The target was PTS system transporter subunit IIB from Actinomycetes: MASKAEKIVAGLGGLDNIEEIEGCITRLRTEVNDPELVDEAALKAAGAHGVVKMGTAIQVVIGTDADPIAAEIEDMM

The starting nanobody was: QVQLQESGGGLVQPGGSLRLSCAASGSVSSIDGTGWYRQPPGKQREWVATIFATGTIKYADSVKGRFAISRDNAKNTVYLQMNDLKPEDTAVYYCNALLLLSSSWGQGTQVTVSS

In silico complex, binder last:
């Protein structure tokens, strides 16, 4: 079974698509290589309340577990 | 591991149509999305279209309205229907499967649009 962190990675286009990620209170602030590989529907299914795309900068509003989720994703990197 | 095999390339006149197939085998349930890329002669590989496991579909601007991507889950195959082909569509077309930790590529299929 995929964890919440793994589902978020899949929605961001896979680990190879994530250049940077950090938690900021309730948001995951990410930099991705190719924003066309970001699947907003998958991110919402993973528990995101919102997704903000500004070019290659993708913010995922996930809730108060943003910091531990970011740490899990960084450990995969 | 996921293995991808492209087929359906060939020689076609401008305005013609081709349908490419990308058959997946191995750990197919782990595929989060399947995309098509192309590499024109002497140029860098460029993204064409992606269909995600969620059903979301995205296209490059250069092919919107002419190309259609679709998926047959029973056959683990993704198709790229290419209509109104132009000489600039000439390229080797590659299938790519998005996986959690990496991606998997096919060997490519040549499409030549000759005026």
């Amino acid at each position: 079974m995929a964890s919440k962190a793994e589902k978020i990675v899949a929605g961001l286009g896979g680990l190879d698509n994530i250049e940077e990620i950090e938690g900021c209170i309730t948001r995951l602030r990410t930099e991705v290589n190719d924003p066309e590989l970001v699947d907003e529907a998958a991110l919402k299914a993973a528990g995101a309340h919102g997704v903000v795309k500004m070019g290659t900068a993708i913010q995922v509003v996930i809730g108060t577990d943003a910091d531990p989720i970011a740490a899990e994703i960084e450990d995969m990197m | 591991q996921v293995q991808l095999q492209e087929s359906g390339g060939g020689l076609v006149q401008p305005g013609g149509s081709l349908r490419l197939s990308c058959a997946a085998s191995g750990s197919v349930s782990s595929i989060d999305g399947t995309g098509w890329y192309r590499q024109p002669p002497g140029k860098q590989r460029e993204w064409v279209a992606t269909i995600f496991a969620t059903g979301t579909i995205k296209y490059a601007d250069s092919v919107k309205g002419r190309f259609a991507i679709s998926r047959d889950n029973a056959k683990n195959t993704v198709y790229l229907q290419m209509n109104d082909l132009k000489p600039e569509d000439t390229a080797v077309y590659y299938c790519n499967a998005l996986l959690l930790l990496s991606s998997s590529w096919g060997q490519g299929t040549q499409v030549t649009v000759s005026s």

All structures and outcomes described here came from computation, and none was measured in an experiment.

## Round 1: L98→P

The binder's L98, in CDR3, rested against target L37. If it were swapped for proline, the prediction ran, binding would probably be compromised. The variant could not be placed reliably on the target. Proline may have shortened the hydrophobic reach or distorted the loop, and the starting design remained the incumbent.

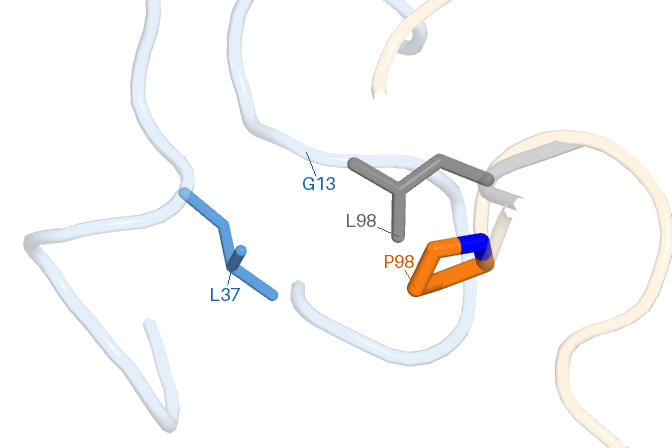
L98→P overlaid on the earlier pose, with the old side chain gray, the new one orange, and target G13 and L37 blue. Throughout, dashed lines are the polar contacts of just the one model drawn; some don't hold up in repeat predictions, and the text doesn't count them.

## Round 2: F52→N and L100→Y

F52 in CDR2 lay against target L37 and D39. L100 in CDR3 touched target E6 and V9 and shared a backbone hydrogen bond with target L15. Together the swaps weakened predicted affinity and were dropped. No dependable pose emerged. Both added polarity at packing positions, but neither could be blamed individually.

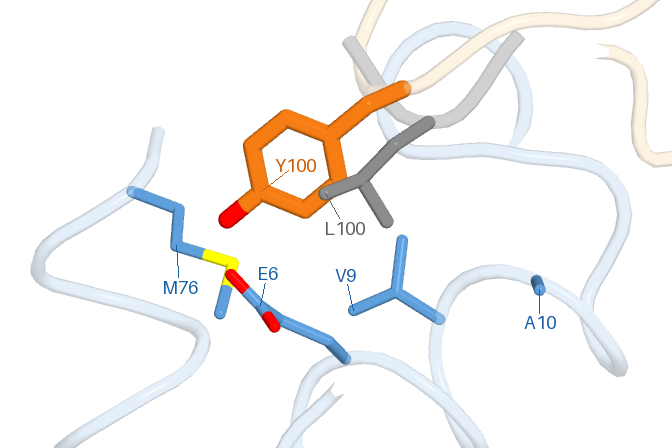
L100→Y overlaid on the earlier pose, beside target E6, V9, A10 and M76.

## Round 3: T54→S

T54 in CDR2 hydrogen-bonded to target D39 and nestled against both D39 and A42. When serine was introduced, the modelled complex was weaker, so threonine stayed. The new geometry was uncertain, but serine keeps the hydroxyl, suggesting that threonine's methyl group helped with packing or orientation.

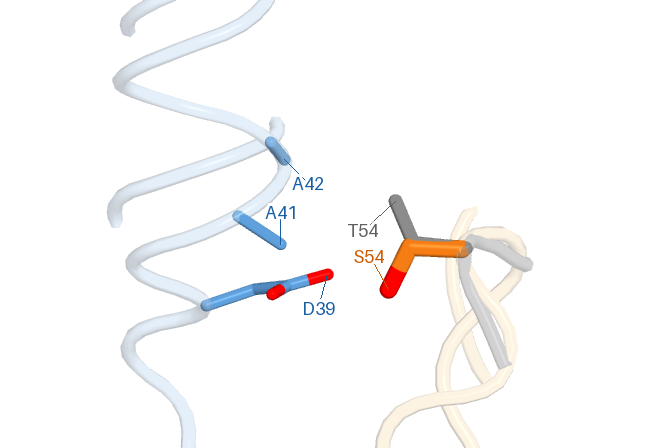
T54→S overlaid on the earlier pose, beside target D39, A41 and A42.

## Round 4: L101→R

L101 in CDR3 only grazed target L15 and D16. According to the prediction, arginine made the binder far better at holding the target, and this became the incumbent. R101 packed against target L15 and hydrogen-bonded to the backbone of target M76. Its long stem probably supplied nonpolar contact while its tip reached a carbonyl, and positive charge may also have suited this acidic target.

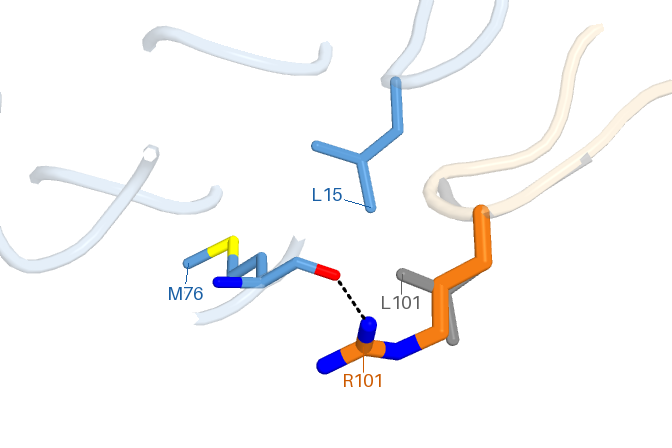
L101→R with target L15 and M76.

## Round 5: D32→N and S103→G

D32 in CDR1 sat against target A10, while S103 in CDR3 brushed target D16. If both swaps were made, binding was expected to be badly compromised, so the pair was discarded. There was no trustworthy pose to explain the loss or divide it between them.

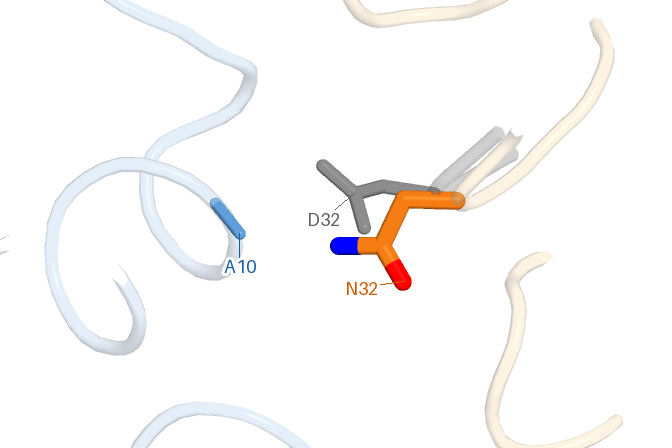
D32→N overlaid on the earlier pose, beside target A10.

## Round 6: F52→Y and L99→S

F52 covered target L37 and D39, and L99 in CDR3 just reached target G14. The pair sharply weakened computed affinity, and the incumbent stood. The binding geometry was unresolved. A hydroxyl on the ring or a change in CDR3 shape could have been responsible.

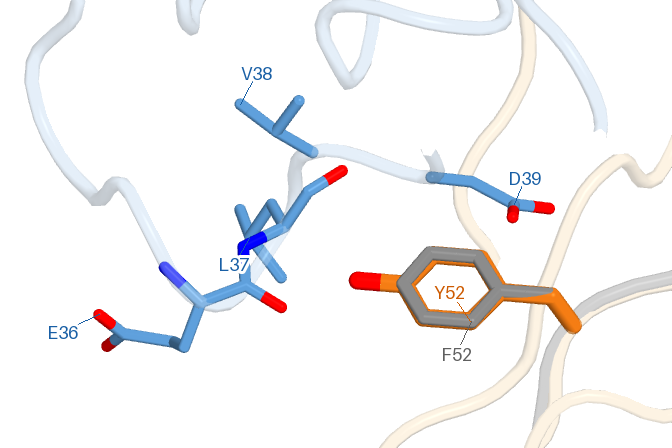
F52→Y overlaid on the earlier pose, beside target E36, L37, V38 and D39.

## Round 7: L100→Y

This time L100, which touched target E6 and V9 and held the backbone of target L15, was changed alone. With tyrosine introduced, the predicted complex was much weaker, and leucine was retained. No reliable contacts could be read. One possibility is that the hydroxyl fitted poorly in the largely nonpolar surroundings of target V9.

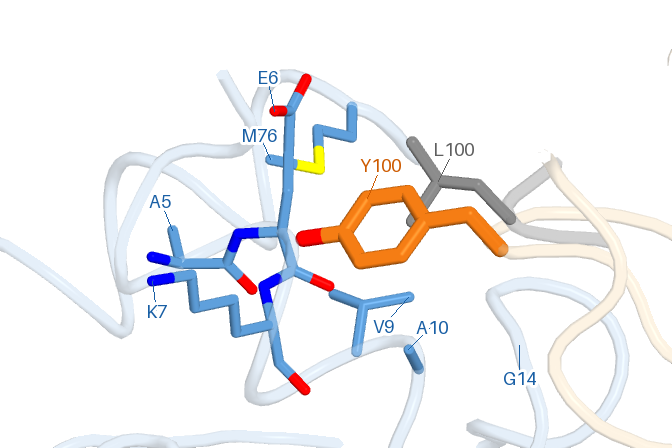
L100→Y overlaid on the earlier pose, among target residues including E6, V9, A10 and M76.

## Round 8: F52→V and T54→F

Between them, F52 and T54 contacted target L37, D39 and A42. The prediction had the double swap making the binder far worse at holding the target, and it was set aside. No pose was convincing. Shrinking one side chain while giving its neighbor a bulky ring with no hydroxyl plausibly spoiled the fit around target D39.

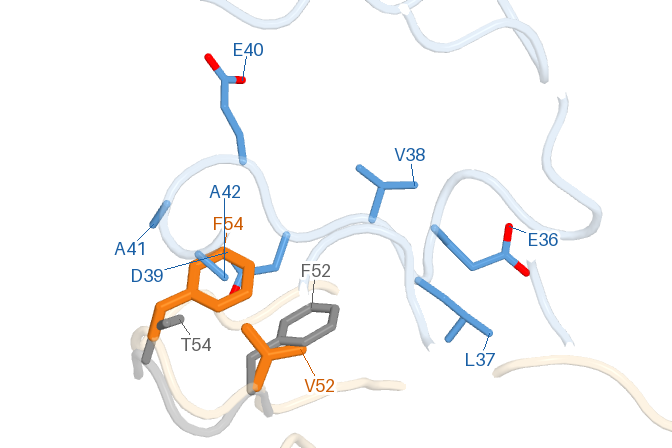
F52→V and T54→F overlaid on the earlier pose, along target E36 through A42.

## Round 9: T56→W

T56 in CDR2 supplied another hydrogen bond to target D39. If tryptophan took its place, binding was predicted to suffer severely, so the incumbent stayed. The variant had no well-defined placement, and the large indole may simply have been too much for the site.

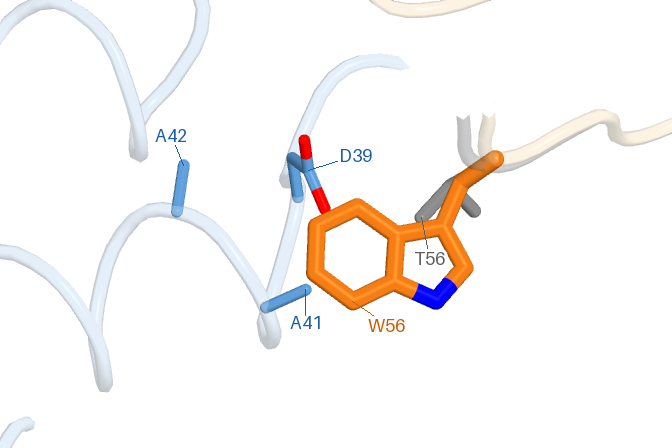
T56→W overlaid on the earlier pose, beside target D39, A41 and A42.

## Round 10: D32→N

D32, lying against target A10, was now swapped alone. This greatly improved predicted affinity, and N32 joined R101 in the incumbent. N32 still touched target A10, so the contacts did not explain the gain. Removing a negative charge beside a nonpolar residue on an acidic target may have helped. In hindsight, round 5 pointed to S103→G, alone or in combination.

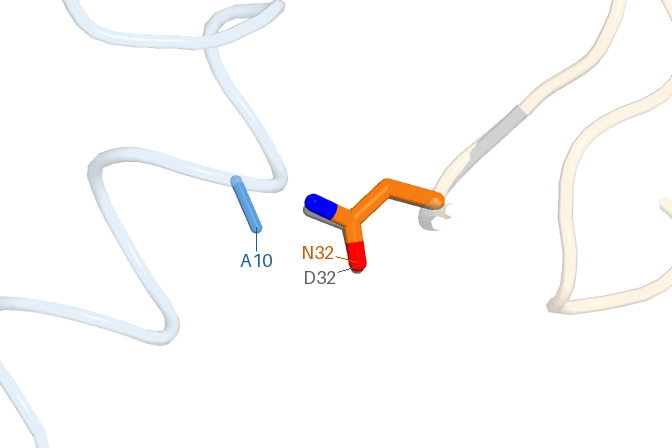
D32→N with target A10.

## Round 11: F52→A

The F52 ring still leaned on target L37 and D39. When it was cut back to alanine, the modelled complex was far weaker, and the swap was rejected. No clear pose remained. This single swap suggested that the ring provided packing surface that a methyl group could not replace.

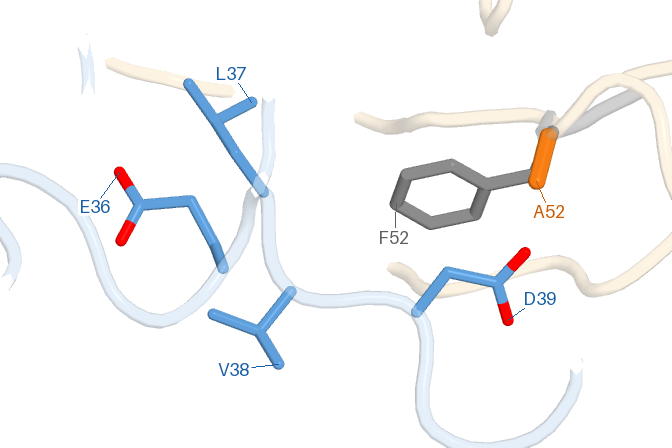
F52→A overlaid on the earlier pose, beside target E36 through D39.

## Round 12: L98→Y

L98 made a leucine-to-leucine contact with target L37. According to the prediction, tyrosine left the binder much worse at holding the target, so leucine stayed. Y98 still touched target L37, and no lost contact accounted for the drop. A flat, larger ring may have matched that surface less well.

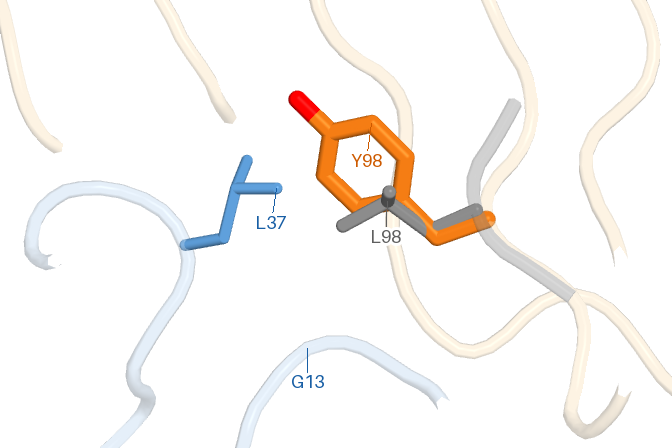
L98→Y with target G13 and L37.

## Round 13: T54→S and L98→V

T54 hydrogen-bonded to target D39 and packed against D39 and A42, while L98 met target L37. If both were trimmed, binding was expected to be heavily compromised, and neither swap was kept. S54 preserved the hydrogen bond but lost the packing, and V98 touched target G13 and L37. That fitted the methyl explanation from round 3, although valine's share was unknown.

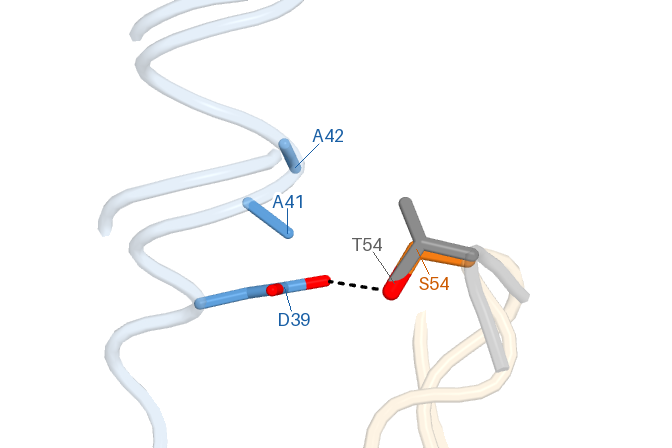
T54→S with target D39, A41 and A42.

## Round 14: K58→Q and R101→M

K58 in CDR2 hydrogen-bonded to the backbone of target V38 and sat near the like charge of target K53. In this incumbent, R101 simply rested on target L15. The pair weakened computed affinity and was dropped. Q58 kept the hydrogen bond, M101 kept the packing, and L100 gained contact with target A10, leaving the loss unexplained by contacts. Giving up two positive charges against an acidic target may have outweighed any local relief of repulsion.

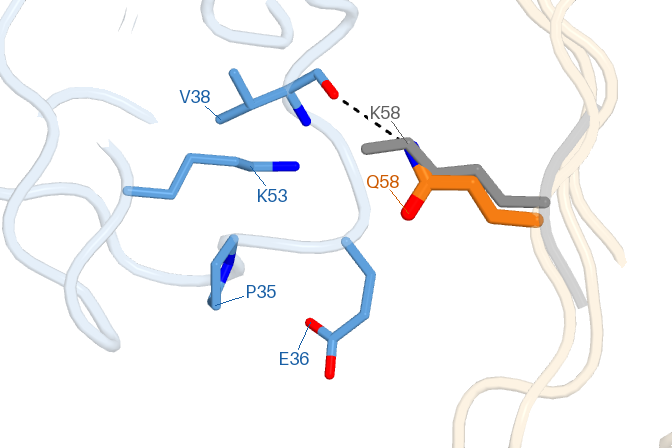
K58→Q with target P35, E36, V38 and K53.

## Round 15: N32→I and L100→F

N32 touched target A10, and L100 touched target E6 and V9 while hydrogen-bonding to the L15 backbone. When both swaps were introduced, the predicted complex was tighter, and this became the incumbent.

I32 stayed on target A10. F100 kept leucine's contacts and added packing against target L15 and M76. Elsewhere, L98 picked up target G13, and T54 lost its packing against target D39. The ring probably filled a hydrophobic patch without the burden of tyrosine's hydroxyl, though neither swap was tested alone.

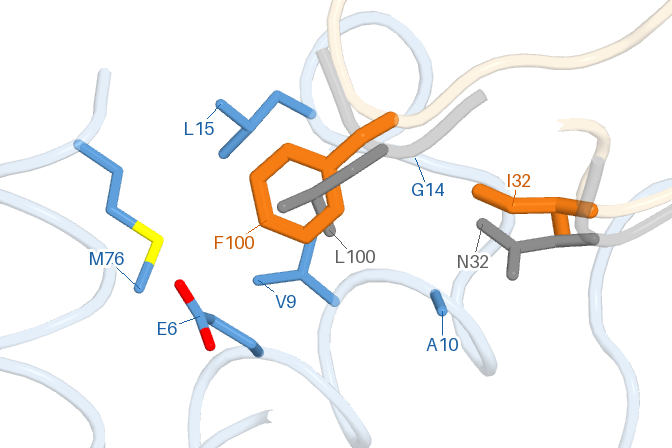
L100→F and N32→I with target E6, V9, A10, G14, L15 and M76.

## Round 16: L98→Y

L98 now contacted both G13 and L37 of the target. By the prediction, tyrosine again made the binder worse at holding on, and it was not adopted. Y98 kept only target L37, while F52 gained target V38 and T54 lost target A42. The larger ring may have nudged the whole interface.

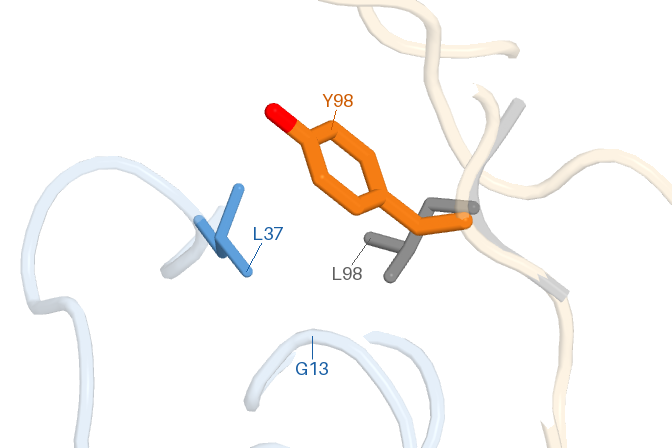
L98→Y beside target G13 and L37.

## Round 17: T56→H

T56 still hydrogen-bonded to target D39. If histidine replaced it, predicted binding would be about the same, so the incumbent was kept. H56 traded that bond for packing against target A41, and F52 gained target V38. The new contacts may have offset the lost bond, which suggested that tryptophan's problem in round 9 was bulk.

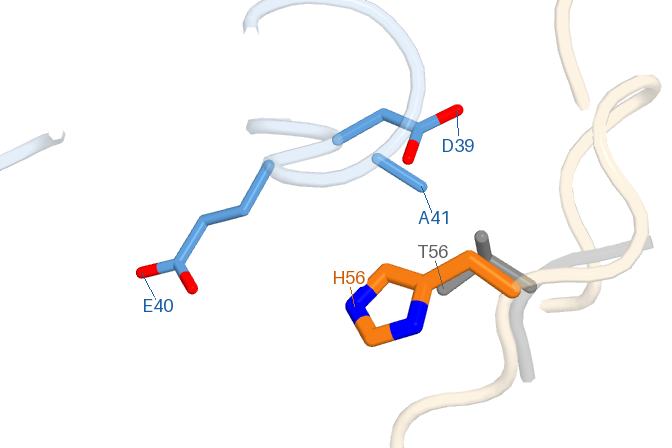
T56→H with target D39, E40 and A41.

## Round 18: L98→G

This swap removed the side chain that lay against target G13 and L37. It greatly weakened modelled affinity, and leucine stayed. G98 made no lasting target contact, T54 lost target A42, and F52 gained target V38. Glycine probably left a gap and loosened the loop.

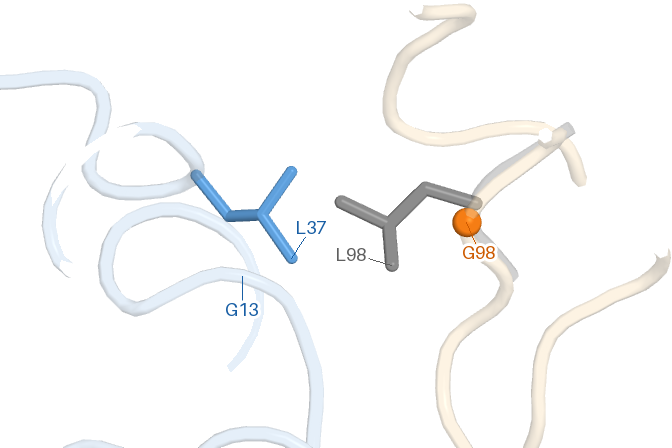
L98→G with target G13 and L37.

## The final design and what the target favored

The best design came from round 15 and carried D32→I, L100→F and L101→R. It was predicted to bind far better than the start, with a confidently modelled interface.

Its sequence was: QVQLQESGGGLVQPGGSLRLSCAASGSVSSIIGTGWYRQPPGKQREWVATIFATGTIKYADSVKGRFAISRDNAKNTVYLQMNDLKPEDTAVYYCNALLFRSSSWGQGTQVTVSS

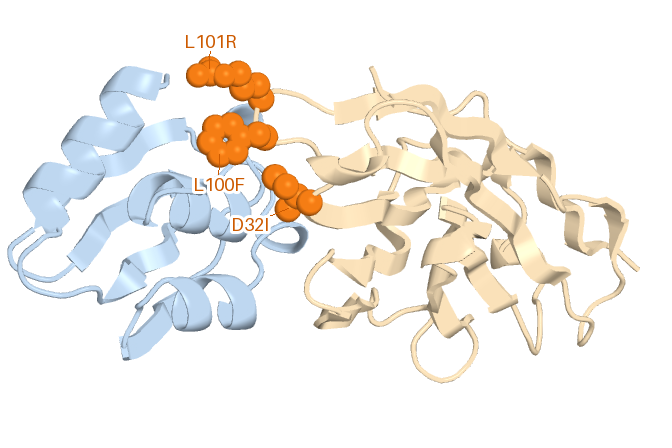
The whole final complex, with the target pale blue, the binder pale orange and the side chains that differ from the start as orange spheres.

In CDR3, the predictions favored leucine at 98 against target G13 and L37, a nonpolar side chain at 100 against target E6, V9, L15 and M76, and arginine at 101 reaching target L15 and the M76 backbone. Position 32, facing target A10, did better uncharged, with the best result coming from I32 paired with F100.

In CDR2, they favored phenylalanine at 52 over target L37 and D39, and threonine at 54 to hydrogen-bond to target D39 while touching A42. Position 56 accepted threonine or histidine. K58 held the target V38 backbone, and framework W47, never varied, rested on target E36.

The predictions argued against aspartate at 32, alanine at 52, serine at 54, tryptophan at 56, tyrosine at 100, and proline, glycine or tyrosine at 98.